# Designing a minibinder against a Panagrolaimus GST-domain protein

The starting design is an 80-residue minibinder that lays two helices against a largely helical surface of its target, a GST N-terminal domain-containing protein from Panagrolaimus. All structures and binding effects here are computed, and however plausible, none has been measured.

Target sequence: MPEYELLYLHLGIRATPIRLMLTYLGIPFKDTTFDRKKEWPLLKPSLPFGHCPVLVIDKTTKIAQTVAIMHFLAKEHGLEPEGNLNQAFAEMFAHQCQDAFMAIRPWIRII

Starting design: MTDEQADRFVEALKKEIKKIKKAVDDDDDDDDDDDDDDDDDRSALRAALALFLLAQAMFILYFYLGVSPEEIRRIFRRVL

In silico complex, binder last:
Amino acid sequence: MPEYELLYLHLGIRATPIRLMLTYLGIPFKDTTFDRKKEWPLLKPSLPFGHCPVLVIDKTTKIAQTVAIMHFLAKEHGLEPEGNLNQAFAEMFAHQCQDAFMAIRPWIRII
Amino acid sequence: MTDEQADRFVEALKKEIKKIKKAVDDDDDDDDDDDDDDDDDRSALRAALALFLLAQAMFILYFYLGVSPEEIRRIFRRVL
């Protein structure tokens, strides 16, 4: 079974769907966050696009982007929706959730 | 969805909600230039984040976990 580490910044609200999937599956993972001012600038250059969340697989492979991580976990662990249309709907709603968070982000300065 | 899977999901969701409430309430004692500690703004922010979290949870249950709408309602009744 792969070893997972979830990297996120602060509260990791964009990482929440990933934590829920892993917890539902009963998959252990290392839940790692960083201080935004002191630790984050040092970590940021090592990440695929300089953003969190990131899923680290077997200490070597890094996947960025919440929706991509959700898709990987769904496919790897047998949670893909049945049928192409349902998979498209899942991706559609996942992206819409991320868009909605970005629209309210200016009001979430402490998160 | 088994009872054990539902129990784990409910507990994980409650834990995520508690994190949001704690972070918004436990903001920096070092907000030095606090012109106004507007409790209404913090309460609205907490509610908006909780609703966003619940929407994500419902989406995951339905689309990724294949949980029926009836079971989703039961899960949320346990969380709320």

The binder's first helix makes the polar contacts: Q5 and R8 hydrogen-bond to the target around Y24, and E16 forms a salt bridge with target R19. The second helix supplies a mostly hydrophobic face, running from L45, beside target I108, to L65, beside target Y24 and L79. Each design below modifies the running best, initially this sequence, and is compared with it.

## Design 1: L13->S + Q56->L + F63->Y

Incorporating these substitutions is predicted to reduce affinity. In the running best, L13 only grazes target L20, Q56 rests against target P17 and C97, and F63 covers target A90 and F93. The variant cannot be placed reliably, so its contacts are unknown and no single substitution can be blamed.

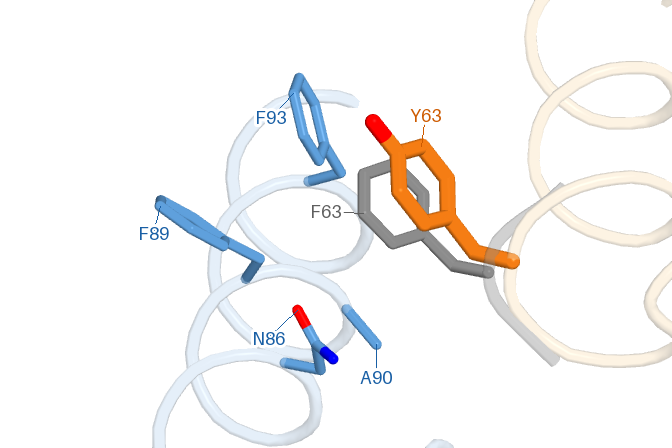
F63->Y beside target F89, A90 and F93, with the old side chain gray, the new one orange and target residues blue. Here and below, any dashes link polar atoms that lie close in one sampled model; a bond that most other predictions lack is treated as absent in the text.

## Design 2: R42->Y + A57->Y

R42->Y + A57->Y — predicted call: far worse. R42 has no lasting contact with the target, and A57 just reaches target L20. A tyrosine may be too bulky for the alanine's space, but without a dependable model of the complex this remains conjecture.

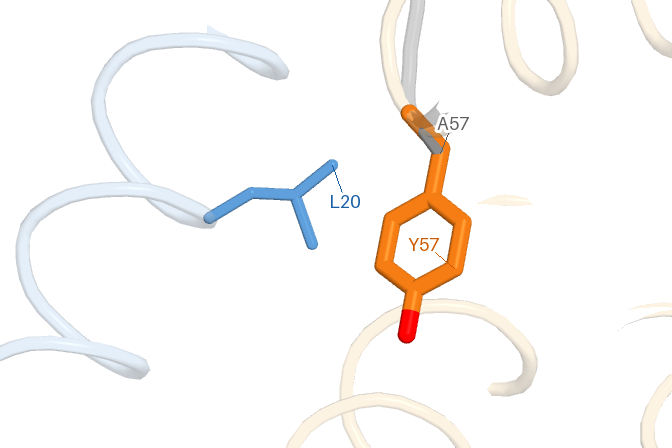
A57->Y beside target L20.

## Design 3: A12->I + F63->L + L65->K

The predicted effect of this trio on binding is strongly detrimental, and the binding mode becomes uncertain. A12 normally sits against target T23, and F63 against target A90 and F93. Lysine at 65 brings a charge where leucine meets target Y24 and L79, a plausible cost, though the other substitutions may contribute.

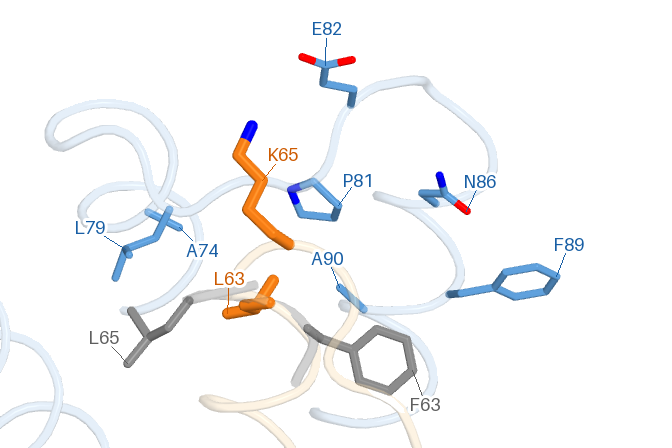
F63->L + L65->K near target L79, F89 and A90.

## Design 4: E16->L + F52->M

Incorporating this pair is expected to lower affinity. Leucine cannot reproduce E16's hydrogen bond to target T16 or its salt bridge with target R19. Methionine removes the flat ring that lies among target I13, C97 and F101. Either loss could explain why no convincing complex emerges.

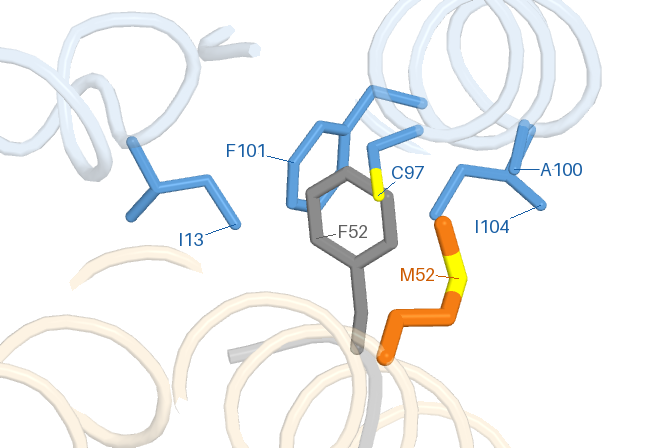
F52->M among target I13, C97 and F101.

## Design 5: E16->V + F63->I

E16->V + F63->I — computed call: far worse. Again position 16 loses its polar partners, and the binder finds no well-defined position. Both new residues also branch at the beta carbon, which tends to destabilize helices and may add to the penalty.

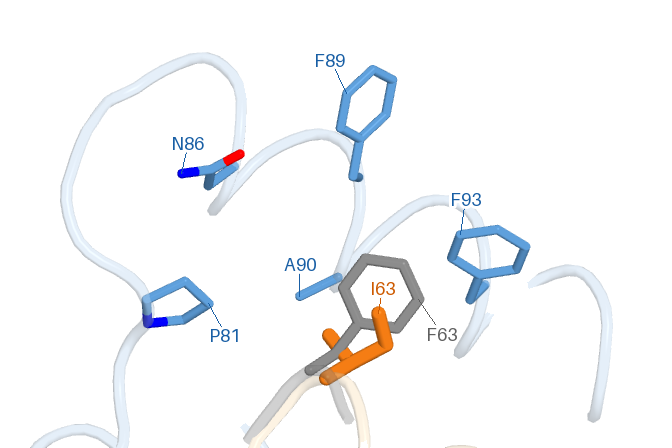
F63->I near target F89, A90 and F93.

## Design 6: Q5->I + L49->Y

The modelled effect of these substitutions on binding is detrimental. Isoleucine cannot make Q5's hydrogen bond to target Y24, and tyrosine may crowd the space L49 occupies between target I13 and I108. The model is too uncertain to confirm either idea.

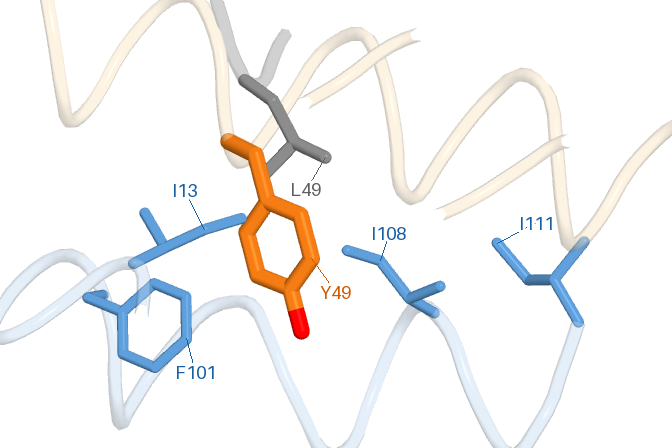
L49->Y near target I13, F101 and I108.

## Design 7: L45->I + F63->V

Incorporating these two is predicted to leave affinity about the same. I45 preserves the contact with target I108. V63 keeps target A90 but loses F93, while binder I20 picks up target I13. A ring at 63 thus appears dispensable here, which cautions against blaming that position for the earlier losses.

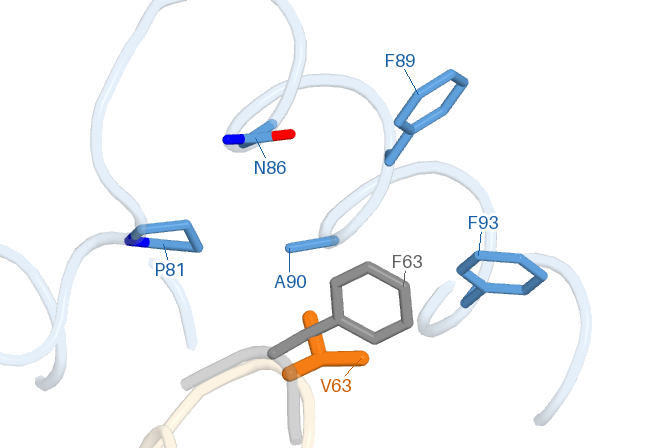
F63->V near target F89, A90 and F93.

## Design 8: E16->Q + L45->A

E16->Q + L45->A — predicted call: no real difference. Q16 gives up the salt bridge and the bond to target T16, but hydrogen-bonds to target R19 and the backbone of L11. Set beside the leucine and valine variants, this suggests that hydrogen bonding matters more than charge at 16.

A45 nearly loses touch with target I108. Elsewhere, binder I20 and Y64 gain target I13 and P81 respectively, while binder F9 loses target Y24.

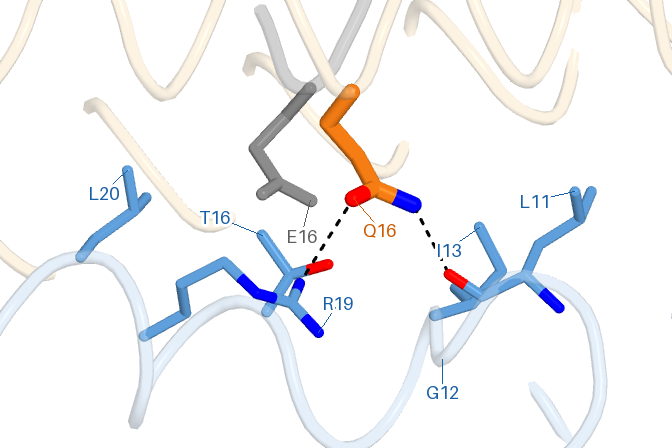
E16->Q near target L11, T16 and R19.

## Design 9: K19->R + F52->Y

The computed effect of this pair on binding is neutral. Binder R19, like the lysine before it, lies near the like-charged target R19, but now rests against it and forms a salt bridge with target D31. Y52 keeps the phenylalanine's contacts with target I13, C97 and F101. The added salt bridge brings no evident gain, and the starting design remains the running best.

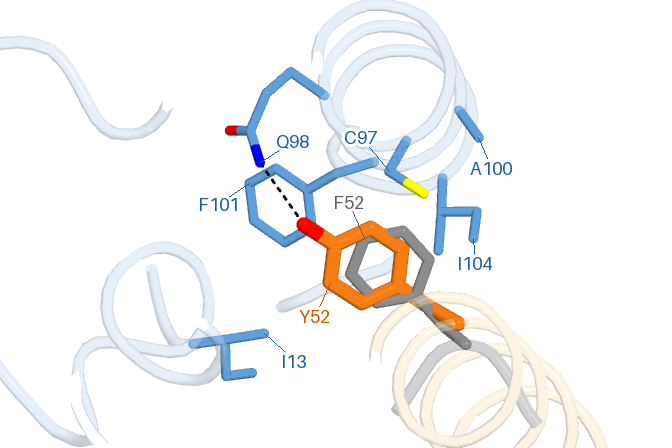
F52->Y among target I13, C97 and F101.

## Design 10: Y64->M + L65->M

Incorporating both methionines is predicted to weaken binding. Y64 normally nestles among target M21, M70, A74 and A90, with L65 alongside at target Y24 and L79. The variant has no reliable placement. Since both replacements are hydrophobic, this patch may need shape and rigidity as well.

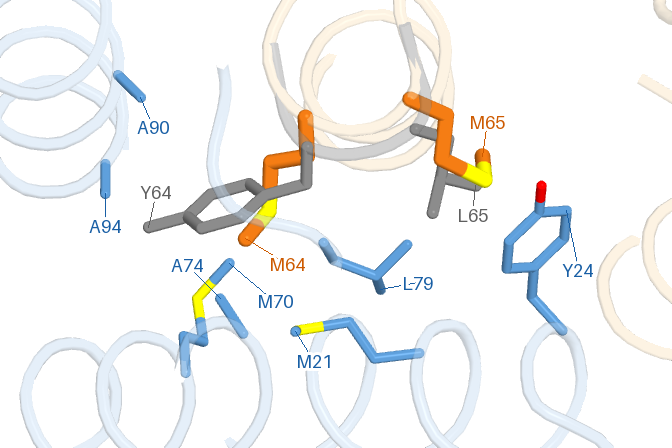
Y64->M + L65->M near target M21, Y24, M70 and L79.

## Design 11: R8->M + L45->W + F63->I

R8->M + L45->W + F63->I — modelled call: worse. Methionine cannot replace R8's hydrogen bonds to the backbone of target T23 and Y24. Tryptophan may be too large beside target I108, where smaller residues are tolerated. With position 63 also changed and the complex poorly defined, the cause stays open.

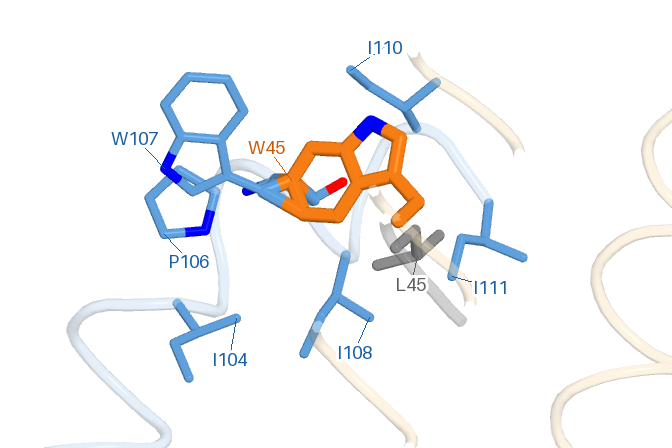
L45->W near target W107, I108 and I111.

## Design 12: R8->K + L13->F + L65->K

The predicted effect of these substitutions on binding is severely detrimental, with no trustworthy complex to inspect. K8 retains the charge but loses arginine's broad hydrogen-bonding group, and F13 adds bulk near target L20. Lysine at 65 again accompanies a large loss, suggesting that target Y24 and L79 prefer an uncharged neighbor.

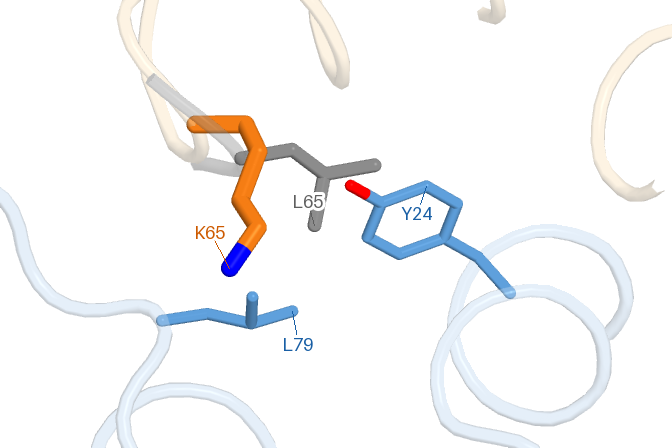
L65->K beside target Y24 and L79.

## Design 13: F52->R + L65->M

Incorporating this pair is expected to reduce affinity sharply. Arginine introduces a charge where F52 meets the nonpolar target residues I13, C97 and F101, and flexible methionine again replaces L65. The charge is a likely culprit, but the placement is too doubtful to show it.

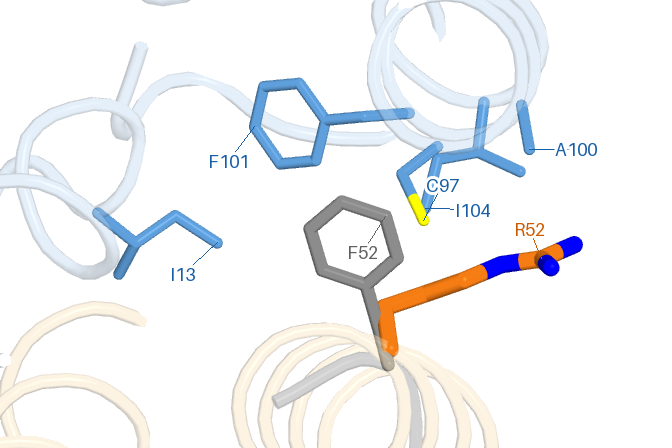
F52->R among target I13, C97 and F101.

## Design 14: K19->R + L65->F

K19->R + L65->F — predicted call: better. Binder R19 again leans on target R19 and pairs with D31, now also hydrogen-bonding to target Y8. F65 keeps target Y24 and L79 and extends to M21. Binder R8 gains target G26 and binder Y64 gains target P81, while binder L53 loses target T16.

Because K19->R brings no gain in design 9, the ring's fuller hydrophobic fit is the likelier explanation, though neither substitution is tested alone. Both are carried forward in the new running best.

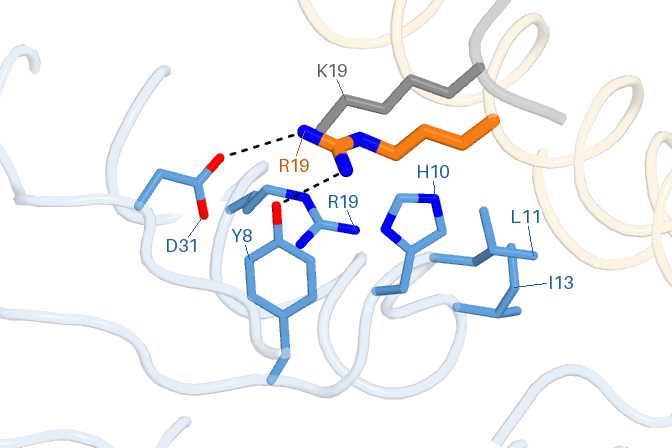
K19->R near target Y8, R19 and D31.

## Design 15: F59->G + I60->L

The computed effect of this pair on binding is favorable. F59 lies against target M70, F93 and A94, whereas G59 only brushes F93. L60 keeps target P17 and L20 but drops M70, and binder Y64 loses target P81.

These lost contacts do not explain the gain. Removing a bulky ring may let the helix settle, or leucine may suit the helix better than isoleucine. This design becomes the running best.

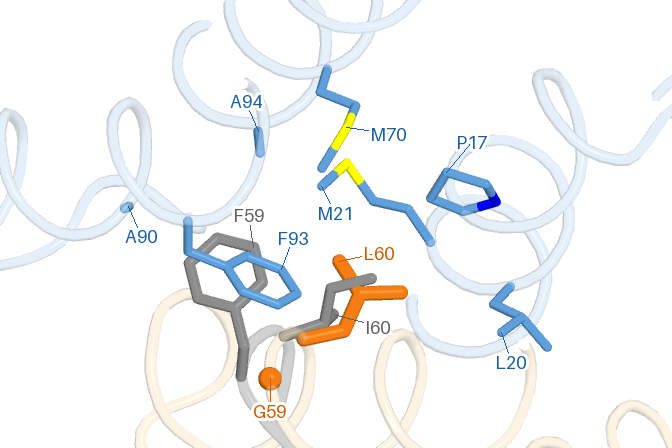
I60->L + F59->G near target P17, L20, M70 and F93.

## Design 16: G59->F + F65->L

Incorporating these reversions is predicted to reduce affinity. The restored F59 engages target F93 without recovering M70 or A94. L65 holds target Y24 and L79 but loses M21, and binder L60 loses target P17. The result fits a preference for little bulk at 59 and a ring at 65, without separating the two. The running best keeps G59 and F65.

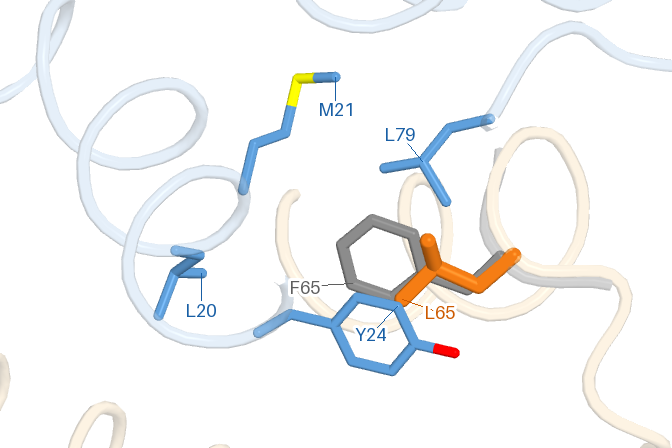
F65->L near target M21, Y24 and L79.

## Design 17: A12->Q + F52->Y + A55->G

A12->Q + F52->Y + A55->G — modelled call: better. Q12 retains target T23 and reaches L20. Y52 keeps target I13, C97, F101 and I104, adds A100, and hydrogen-bonds to the backbone of C97. G55, like the alanine, only skims target F93.

That hydrogen bond is absent in design 9, so the altered surroundings may be what lets tyrosine make it. No one substitution can claim the gain, and all three are kept.

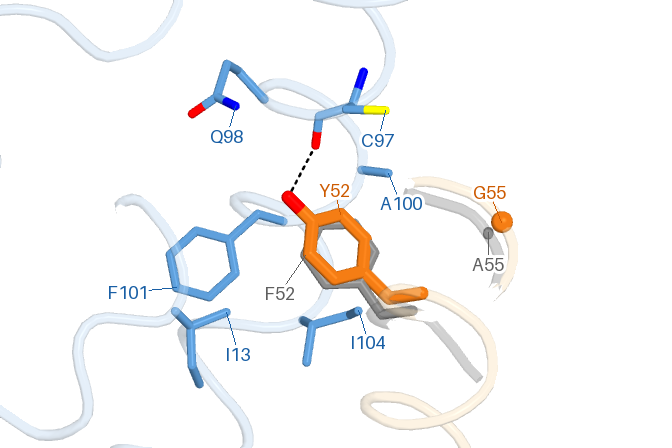
F52->Y + A55->G near target I13, C97, A100 and F101.

## The final design

Design 17 is the best overall, combining A12->Q + K19->R + F52->Y + A55->G + F59->G + I60->L + L65->F. It is predicted to bind far better than the starting design, with a confidently modelled interface.

Final sequence: MTDEQADRFVEQLKKEIKRIKKAVDDDDDDDDDDDDDDDDDRSALRAALALYLLGQAMGLLYFYFGVSPEEIRRIFRRVL

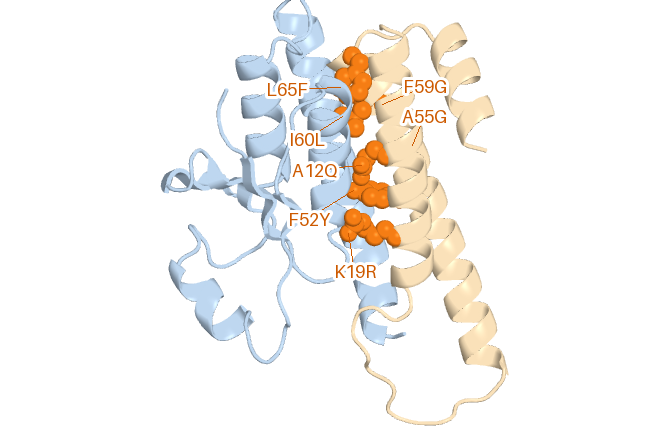
The whole final complex, with the target pale blue, the binder pale orange and side chains that differ from the start shown as orange spheres.

## What the target wants from a binder

The predictions favor a hydrophobic second helix with well-placed rings. Binder position 52 suits an aromatic residue among target I13, C97 and F101, with tyrosine able to add a backbone hydrogen bond. Y64 and F65 cover the patch around target M21, Y24, M70 and L79. Leucines at 49 and 60 fill out this face, and glycines at 55 and 59 are accommodated near target F93. Positions 45 and 63 can tolerate smaller nonpolar residues.

Along the first helix, the predictions favor polar side chains: Q5 and R8 to bond with the target around Y24, Q12 beside target T23, glutamate or glutamine at 16 facing target R19, and arginine at 19 reaching target Y8 and D31.

They disfavor designs with a positive charge or methionine at 52 or 65, nonpolar residues at 5, 8 or 16, or large rings at 45, 49 or 57. Each warning comes from combined substitutions, so it is firmest where the pattern recurs, at 16, 52 and 65.